# Designing a Helical Binder Around an Exposed Tyrosine

The most distinctive feature of this site is a tyrosine in a loop, its aromatic ring offered to any partner that can cover it. An acidic glutamate comes just before it in the chain. The target is adenine phosphoribosyltransferase from Actinomycetes, an enzyme that recycles adenine into nucleotides. The binder is a 69-residue miniprotein.

Target sequence: MTDATAYLDALTRVIPDFPEPGILFRDLTPVFADGPALTAVADALVAPFAGGFDVIAGVEARGFALAAAAAARSGHGLLLVRKAGKLPGATLSESYALEYGEATLQVHAGQLPAGTRVLLVDDVLATGGTLGASQRLIERAGWVLAGTAVVLELEGLGGRERLAPREVVALQQG

Starting binder sequence: MSEEEELEAFMRLGKRVAEEAIEDGLVETKDMAAAYEIFAQAAKRIFEEYLAAGKSSIEAYIERIENLF

Predicted structure:
Amino acid sequence: MTDATAYLDALTRVIPDFPEPGILFRDLTPVFADGPALTAVADALVAPFAGGFDVIAGVEARGFALAAAAAARSGHGLLLVRKAGKLPGATLSESYALEYGEATLQVHAGQLPAGTRVLLVDDVLATGGTLGASQRLIERAGWVLAGTAVVLELEGLGGRERLAPREVVALQQG
Amino acid sequence: MSEEEELEAFMRLGKRVAEEAIEDGLVETKDMAAAYEIFAQAAKRIFEEYLAAGKSSIEAYIERIENLF
């Protein structure tokens, strides 16, 4: 068990019956609030890709904290991938289907030089919709997807299969 | 919009909230449909309050569904 895995096991809270009976709420915020834990998790997300990327991208909103910590720890810049909103200037967008709607992700077009190697970071791989759209957006922007790292892969939702053949590294499976 | 159509819209919004929560990792589940139904029933309860209030201030009830998390 790595230091990151030990912190995640000790500090991640799973709260049953919140906000409704039958729902299992996952709360990663105690990990973020603990400096050593946040550091260990950020370092663990980056380690498999050390030397292979120029910039870390984080997905709004909870991926921003992990990506910012990882970027600062590794001495790299941060690219923000937004789920929704209005951005001034030129943007590039990627939409993906939800069963009960559609979601759209955006980046600032041209924010990074063409060919920049981008490590994509988020806290979870669930259905793969968000991460798949983020990966395509990075590539459409003229950047190179150097890798994808998440804290938790939710098994049984088909996310890893949806991202194939693009690999994903997960610190935990659940 | 008929009352039935409004109910369907409220319940669909509840399902969307559940779907987004699962996608964002706030809900651990291996049965997405069960989670969708739980949130649809929560939205239906909110719709019933909206009816009891005389169908005024619909935006407040929509916001309550959007903020189930």
């Amino acid at each position: 068990m790595t230091d990151a895995t030990a912190y995640l096991d000790a500090l991640t809270r799973v709260i049953p019956d919140f906000p409704e009976p039958g729902i299992l709420f996952r709360d990663l915020t105690p990990v973020f609030a603990d400096g050593p834990a946040l550091t260990a998790v950020a370092d663990a997300l980056v380690a498999p890709f050390a030397g292979g990327f120029d910039v870390i991208a984080g997905v709004e909103a909870r991926g921003f904290a992990l990506a910012a910590a990882a970027a600062a720890r590794s001495g790299h810049g941060l690219l923000l991938v937004r789920k929704a909103g209005k951005l001034p200037g030129a943007t590039l967008s990627e939409s993906y289907a939800l069963e009960y709607g559609e979601a759209t992700l955006q980046v600032h077009a041209g924010q990074l030089p063409a060919g920049t190697r981008v490590l994509l970071v988020d806290d979870v791989l669930a259905t793969g919709g968000t991460l798949g759209a983020s990966q395509r957006l990075i590539e459409r922007a003229g950047w190179v997807l150097a890798g994808t790292a998440v804290v938790l892969e939710l098994e049984g939702l088909g996310g890893r299969e949806r991202l194939a053949p693009r690999e994903v590294v997960a610190l935990q499976q659940g | 919009m008929s009352e039935e159509e409004e109910l369907e819209a409220f319940m669909r919004l509840g399902k969307r909230v559940a779907e987004e929560a699962i996608e964002d990792g706030l809900v651990e589940t291996k049965d997405m449909a069960a989670a969708y139904e739980i949130f649809a029933q929560a939205a239906k309860r909110i719709f019933e309050e909206y009816l009891a209030a005389g169908k005024s201030s619909i935006e407040a009830y929509i916001e309550r569904i959007e903020n189930l998390f």

The tyrosine is the target's Tyr100, and its acidic neighbor is Glu99. In the starting design, binder residues Lys15, Arg16 and Tyr36 gather on Tyr100. Glu23 on helix 1 hydrogen-bonds with the loop around the target's Thr127 and Thr130. The binder's loop from Gly25 to Lys30 runs beside the target's Leu24 and Arg26, while helix 2 and the C-terminal Phe69 cover Pro19, Glu20, Ile23 and Phe25.

Every complex described here is a model, and every verdict on binding is a prediction drawn from such models, not a laboratory result. Each candidate below is compared with the best design so far.

## 1. E28I, T29P, Y36P

This candidate makes two replacements in the loop, E28I and T29P, and one on helix 2, Y36P. Predicted affinity falls, and the starting design stays in place. Ile28 keeps the backbone-to-backbone hydrogen bond with the target's Leu24 and the contact with Arg26, and adds Leu154. Pro29 lies only loosely against Gly22 and Ile23, where Thr29 had brushed Leu157. Pro36 still touches Tyr100, but proline disrupts helices, which may be the cost here.

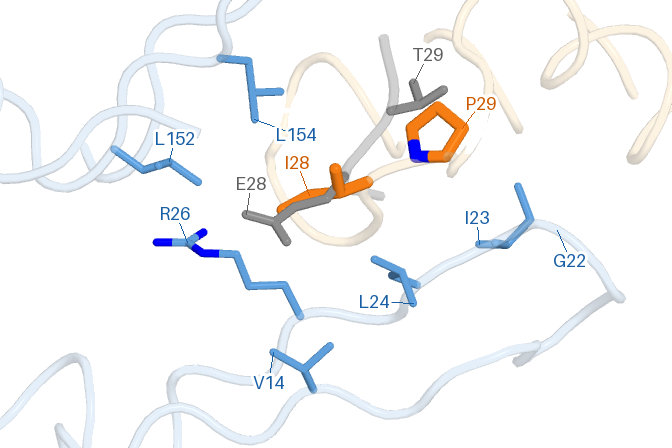
Close-up of E28I and T29P near the target's Leu24, Arg26 and Leu154, with the old side chains gray, the new ones orange and the target's residues blue. In every panel, a dashed line is a polar contact in that particular model; some don't hold up in repeat predictions, and the text doesn't count them.

## 2. K15L, R16V, I38M

Two replacements fall on helix 1, K15L and R16V, and one on helix 2, I38M. Predicted affinity falls steeply, so none is kept. Lys15 and Arg16 both lay against the target's Tyr100, and Ile38 sat among Glu20, Gly22 and Ile23. The model finds no dependable placement for the new candidate, so its contacts cannot be read. Losing two positive charges close to acidic Glu99 is a plausible handicap.

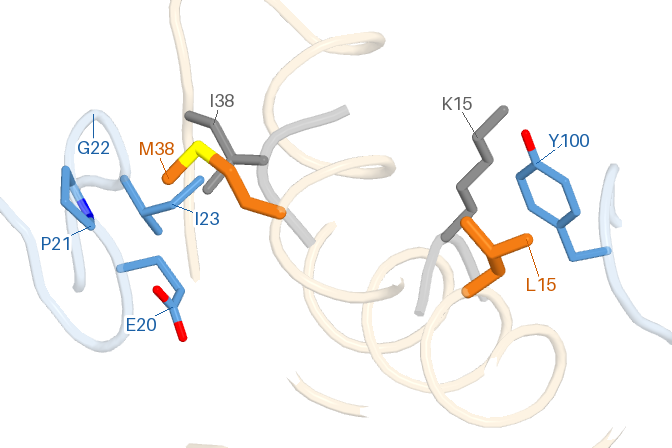
Close-up of K15L and I38M, with the target's Tyr100, Glu20 and Ile23 among the residues drawn.

## 3. R16H, D24N, F69A

Here R16H and D24N alter helix 1, and F69A trims the C-terminal end. Predicted affinity falls, and the starting design remains the best so far. His16 still covers Tyr100 and even gains a hydrogen bond to its backbone. Asp24 had a salt bridge with the target's Lys83 and a backbone hydrogen bond to Arg62; Asn24 merely sits nearby. Ala69 loses Phe69's hold on Pro19 and Phe25. The lost charge pairing and lost aromatic bulk probably both count, though they cannot be separated.

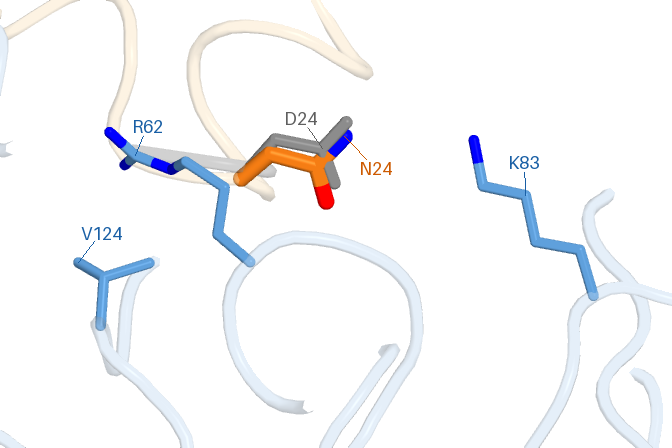
Close-up of D24N beside the target's Arg62, Lys83 and Val124.

## 4. L26W, A35P, R45A

The replacements are L26W in the loop, plus A35P and R45A on helix 2. Predicted affinity falls a long way, and all three are dropped. Trp26 reproduces the contacts of Leu26: Phe25, Arg62 and a backbone-to-backbone hydrogen bond with Arg26. Pro35 gains a firmer touch on Ile23. Ala45, however, has nothing to replace Arg45's salt bridge with the target's Glu20. That loss, together with a proline inside a helix, likely outweighs the contacts retained.

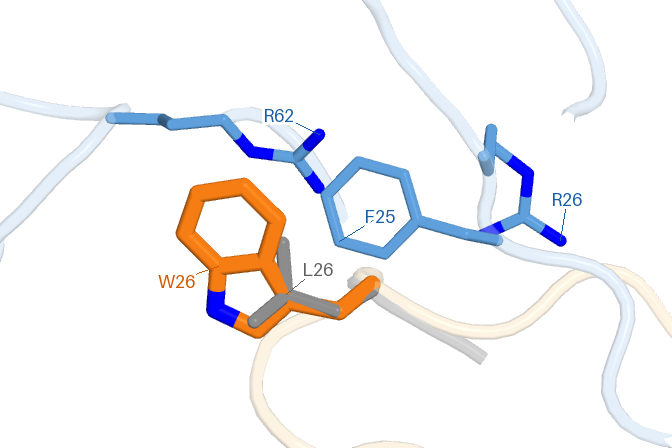
Close-up of L26W against the target's Phe25, Arg26 and Arg62.

## 5. E19L, E28D, A35F

This candidate combines E19L on helix 1, E28D in the loop and A35F on helix 2. Predicted affinity drops sharply; the starting design stands. Glu19 lies close to the like-charged Glu99, yet its side chain hydrogen-bonds to the backbone of Glu99 and Tyr100. Leucine cannot make those bonds, a likely part of the loss. Ala35 is a small residue near Ile23, where phenylalanine needs far more room. No reliable pose emerges to show which change matters most.

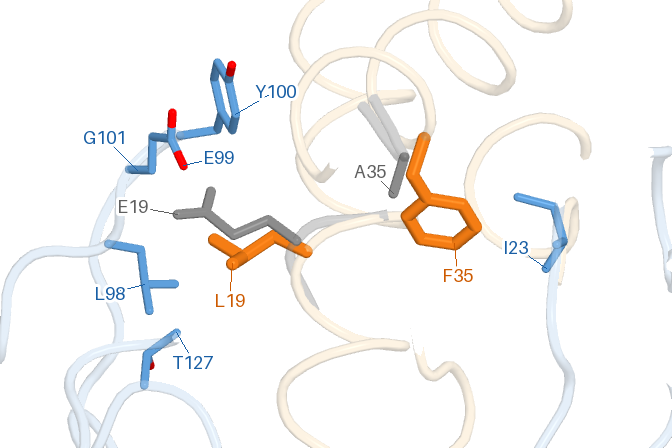
Close-up of E19L and A35F, with the target's Leu98, Glu99, Tyr100 and Ile23 among the residues drawn.

## 6. L26R, E28Q, I38L

L26R and E28Q change the loop, and I38L changes helix 2. Predicted affinity falls, and nothing is carried forward. Arg26 keeps Phe25 and the backbone pairing with the target's Arg26, but now sits near Arg62, positive beside positive. That repulsion may explain some of the loss. Gln28 shifts from Arg26 toward Leu24 and Leu154, while Leu38 keeps Gly22 and Ile23 but gives up Glu20.

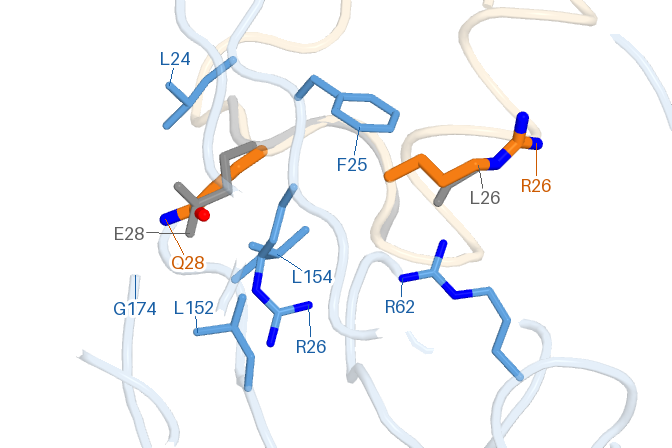
Close-up of L26R and E28Q, with the target's Phe25, Arg62, Leu24 and Leu154 among the residues drawn.

## 7. K15V, A33E, F69M

The replacements are K15V on helix 1, A33E on helix 2 and F69M at the C-terminal end. Predicted affinity rises, and all three are carried forward. Val15 touches both Glu99 and Tyr100, whereas Lys15 touched only Tyr100. Met69 keeps Phe69's contacts with Pro19 and Phe25. Glu33, where alanine had reached nothing, now lies near Glu99, a like charge that should not help by itself. The contacts do not reveal which replacement brings the gain.

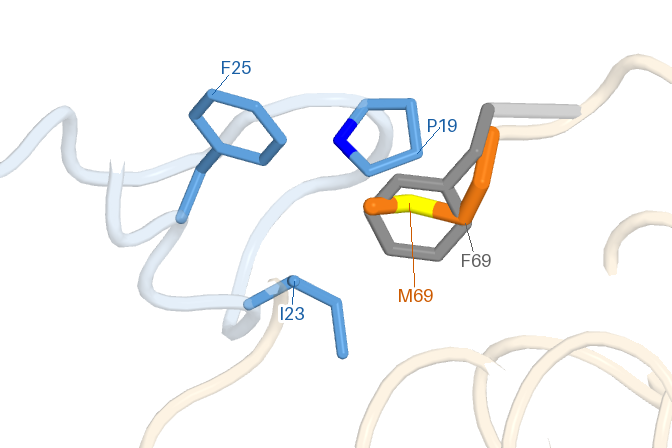
Close-up of F69M beside the target's Pro19, Ile23 and Phe25.

## 8. E28I, Y36L, M69F

E28I alters the loop, Y36L alters helix 2, and M69F restores the original phenylalanine. Predicted affinity holds about level, so the best design so far is unchanged. Ile28 touches Val14, Leu24, Arg26 and Leu154, a wider set than Glu28's Leu24 and Leu154. Leu36 is only loosely near Glu99, which Tyr36 had contacted, and Phe69 matches Met69. Better nonpolar contact at 28 may be offset by the weaker one at 36.

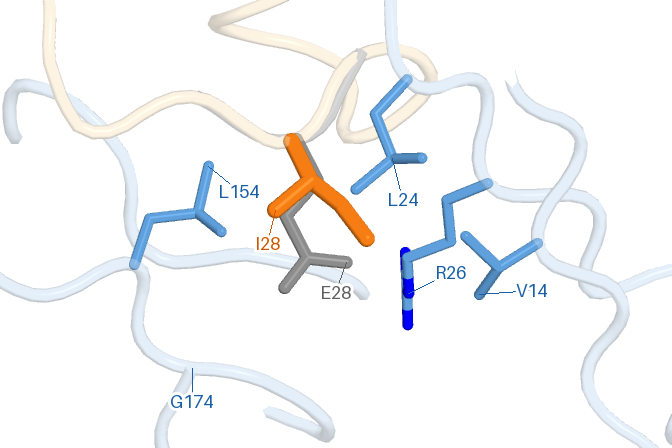
Close-up of E28I, with the target's Val14, Leu24, Arg26 and Leu154 among the residues drawn.

## 9. I22Y, G25T, V27H

I22Y sits on helix 1, with G25T and V27H in the loop just after it. Predicted affinity falls heavily, and none is kept. Ile22 was lightly placed near the target's Ala126, Leu154 and Leu157; Gly25 made backbone hydrogen bonds to Arg26 and Arg62; Val27 rested on Ile23. The candidate has no trustworthy pose. Larger side chains at 22 and 25, and a more polar one at 27, probably suit this close-fitting stretch poorly.

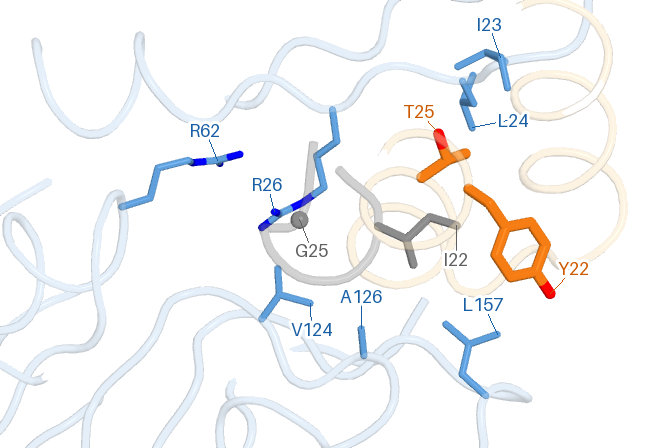
Close-up of I22Y and G25T laid onto the earlier design's pose, with the target's Ala126, Leu157, Arg26 and Arg62 among the residues drawn.

## 10. D24K, E28L, I38S

This candidate joins D24K on helix 1, E28L in the loop and I38S on helix 2. Predicted affinity falls far, and the best design so far holds. Asp24 faced two positive target residues, Arg62 and Lys83, so lysine would set like charges together. Ser38 also gives up most of the nonpolar surface Ile38 offered to Ile23. Either could plausibly account for the loss, but with no settled pose, the effect of Leu28 stays hidden.

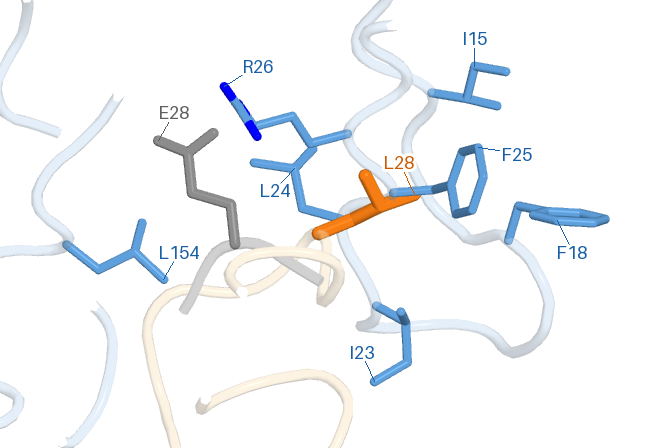
Close-up of E28L laid onto the earlier design's pose, with the target's Leu24, Arg26 and Leu154 among the residues drawn.

## 11. E23R, A42D, M69Y

E23R changes helix 1, A42D changes helix 2, and M69Y changes the C-terminal end. Predicted affinity falls steeply, and all three are discarded. Glu23 held a cluster of hydrogen bonds to Thr127, Gly129 and Thr130. Arginine reverses its charge and is unlikely to rebuild that network. Asp42 would also bring a negative charge toward the target's Glu20, where Ala42 made a neutral contact. The model gives no firm pose to apportion the damage.

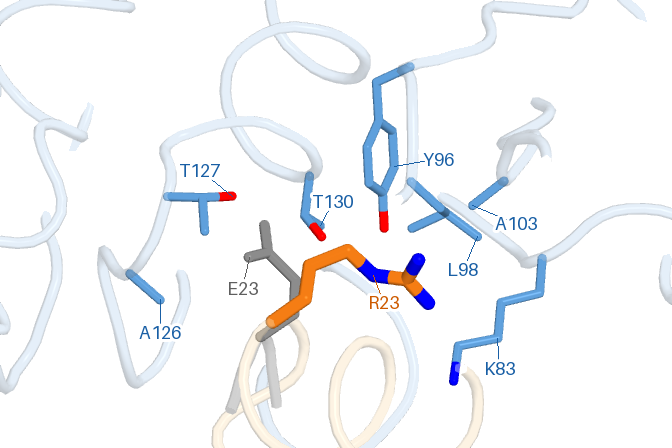
Close-up of E23R laid onto the earlier design's pose, with the target's Ala126, Thr127 and Thr130 among the residues drawn.

## 12. V15K, L26M, E28L

V15K restores the original lysine on helix 1, while L26M and E28L alter the loop. Predicted affinity rises, and all three join the best design so far. Lys15 returns to Tyr100, and Glu19 regains its hydrogen bond to that residue's backbone. Met26 repeats every contact of Leu26. Leu28 keeps the backbone pairing with Leu24 and spreads over Val14, Leu24 and Arg26. Exchanging a charge for a nonpolar side chain beside Val14 and Leu24 is a sensible partial reason.

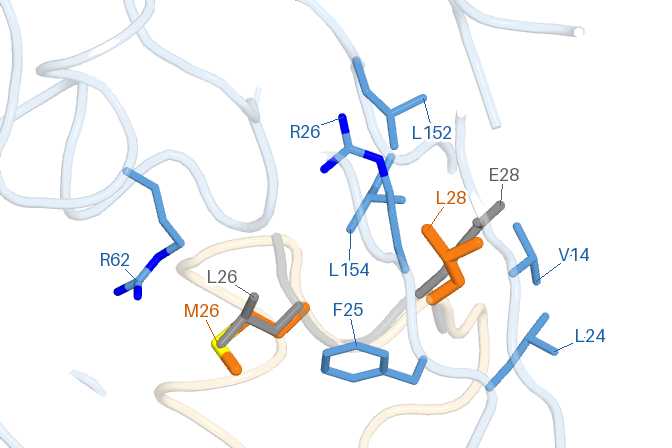
Close-up of L26M and E28L, with the target's Val14, Leu24, Phe25 and Arg62 among the residues drawn.

## 13. R16Y, L28K, E33Q

R16Y lies on helix 1, L28K in the loop and E33Q on helix 2. Predicted affinity falls a great deal, so the best design so far stays. Arg16 covered Tyr100 and Gly101, and Leu28 nestled by Val14, Leu24 and Arg26. Lysine at 28 places a positive charge among nonpolar residues and near the target's Arg26, a likely penalty. E33Q removes a like charge near Glu99, but the candidate fares badly all the same, without a reliable pose.

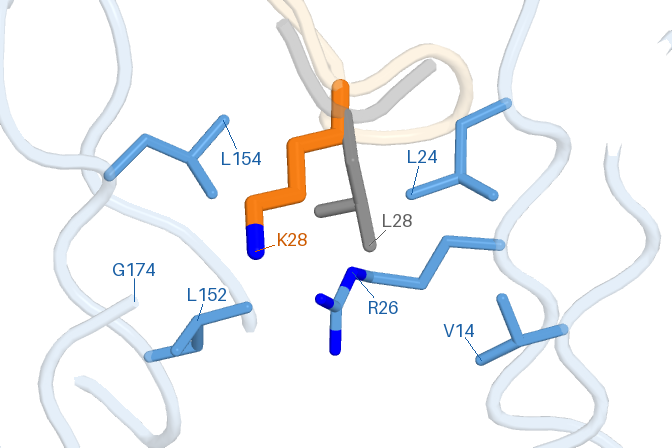
Close-up of L28K, with the target's Val14, Leu24, Arg26 and Leu154 among the residues drawn.

## 14. E23A, L28N, L68F

The set is E23A on helix 1, L28N in the loop and L68F near the C-terminal end. Predicted affinity falls sharply, and none is retained. Alanine cannot form the side-chain hydrogen bonds that Glu23 makes with Thr127, Gly129 and Thr130, and asparagine is a polar substitute for Leu28 beside Val14 and Leu24. Both probably hurt. Leu68 had only a light touch on Pro19 and Glu20, and no settled pose shows what Phe68 does.

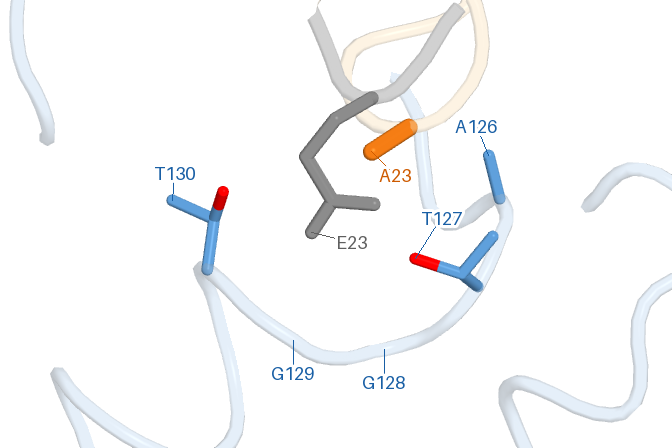
Close-up of E23A beside the target's Thr127, Gly129 and Thr130.

## 15. L28V, K30R, A42D

L28V and K30R alter the loop, and A42D alters helix 2. Predicted affinity falls, leaving the best design so far intact. Val28 keeps Leu24 and Arg26 and gains Leu154, but loses Val14. Arg30 forms a salt bridge with the target's Glu155, where Lys30 was only nearby. Asp42 still touches Glu20, now as one negative charge against another. That repulsion may help cancel the new salt bridge.

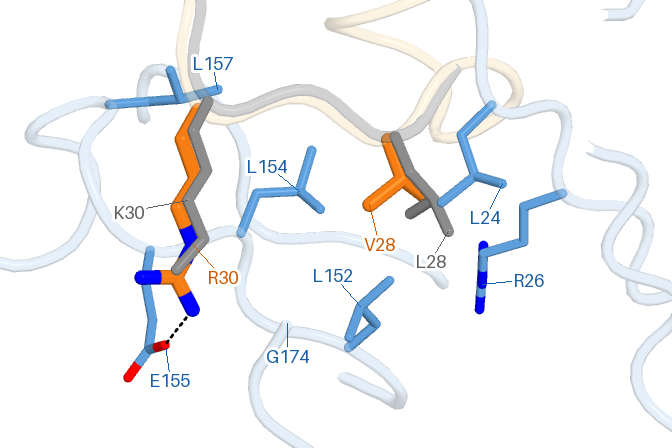
Close-up of L28V and K30R, with the target's Leu24, Arg26, Leu154 and Glu155 among the residues drawn.

## 16. M26L, F39M, M69F

M26L and M69F restore original residues in the loop and at the C-terminal end, while F39M is new on helix 2. Predicted affinity rises, and all three are carried forward. Leu26 makes the same contacts as Met26. Met39 keeps Pro19 and Ile23 and adds Glu20; Phe69 keeps Pro19 and Phe25 and adds Ile23. The broader nonpolar cover around Ile23 may contribute, though the three effects remain entangled.

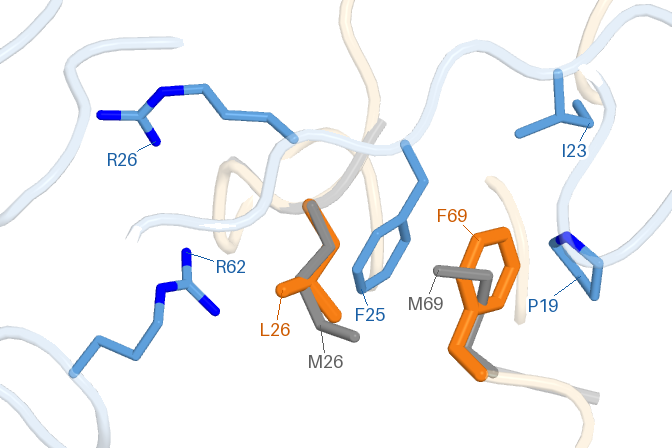
Close-up of M26L and M69F, with the target's Pro19, Ile23, Phe25 and Arg62 among the residues drawn.

## 17. E23D, K30R, R45M

E23D changes helix 1, K30R the loop and R45M helix 2. Predicted affinity falls, and none is kept. Asp23, one carbon shorter, preserves most of the hydrogen bonds but loses the one to Thr127's backbone. Arg30 gains hydrogen bonds to the backbone of Glu155 and Gly174. Met45 is uncharged and drops the salt bridge with Glu20, a probable share of the cost.

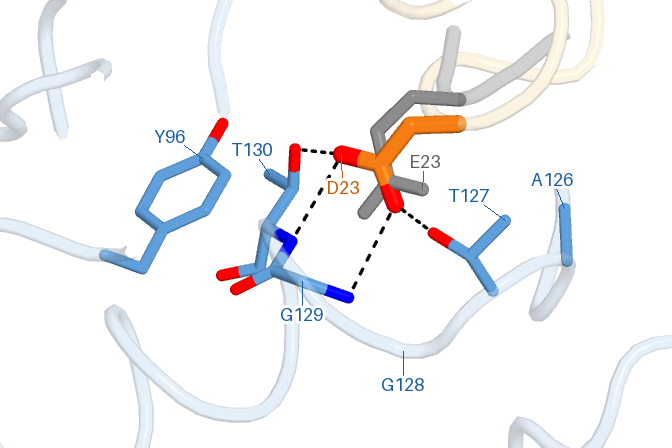
Close-up of E23D, with the target's Thr127, Gly129 and Thr130 among the residues drawn.

## The final design

The overall best is the candidate from trial 16, with predicted affinity far above that of the start. It differs from the starting design by only three replacements: E28L, A33E and F39M.

Final binder sequence: MSEEEELEAFMRLGKRVAEEAIEDGLVLTKDMEAAYEIMAQAAKRIFEEYLAAGKSSIEAYIERIENLF

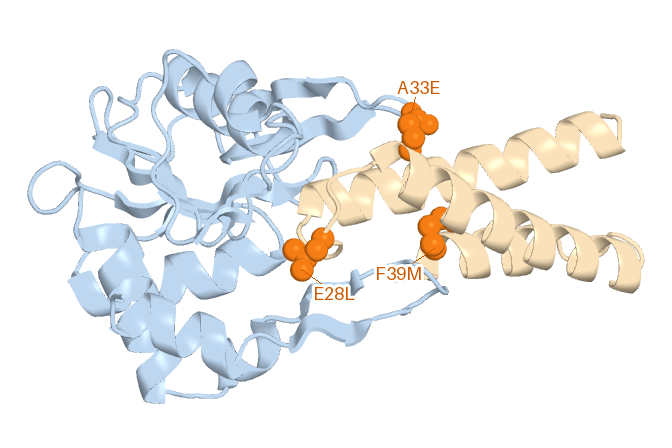
The whole final complex, with the target pale blue, the binder pale orange and the side chains that differ from the start shown as orange spheres.

## What this target wants from a binder

The predictions favor a helix whose Glu23 hydrogen-bonds with the loop at the target's Thr127, Gly129 and Thr130. Arginine, alanine and even aspartate there all appear in candidates that fall. Beside it, Asp24 suits the positive Arg62 and Lys83; asparagine and lysine do not prosper.

Around Tyr100 and Glu99, Arg16 is the safest choice, since valine, histidine and tyrosine all sit in losing sets. Position 15 is less certain: lysine and valine each feature in improved designs. Glu19 is worth keeping for its hydrogen bonds, despite the nearby like charge.

Position 28 favors a nonpolar side chain, with leucine the best supported. Isoleucine only holds level at best, valine appears in a falling set, and polar or charged substitutes for leucine fare badly. At 26, leucine and methionine both serve, while arginine and tryptophan appear in losing sets.

On helix 2, Ile38 outlasts leucine, methionine and serine, and Met39 is promising but untested alone. Arg45 pairs with Glu20, so a negative charge at 42 is best avoided, as is proline within the helix. At 69, phenylalanine or methionine can cover Pro19 and Phe25; alanine and tyrosine accompany losses. Glu33 belongs to the best design, but its benefit is unexplained. Because the replacements were made in threes, these are preferences to test, not settled rules.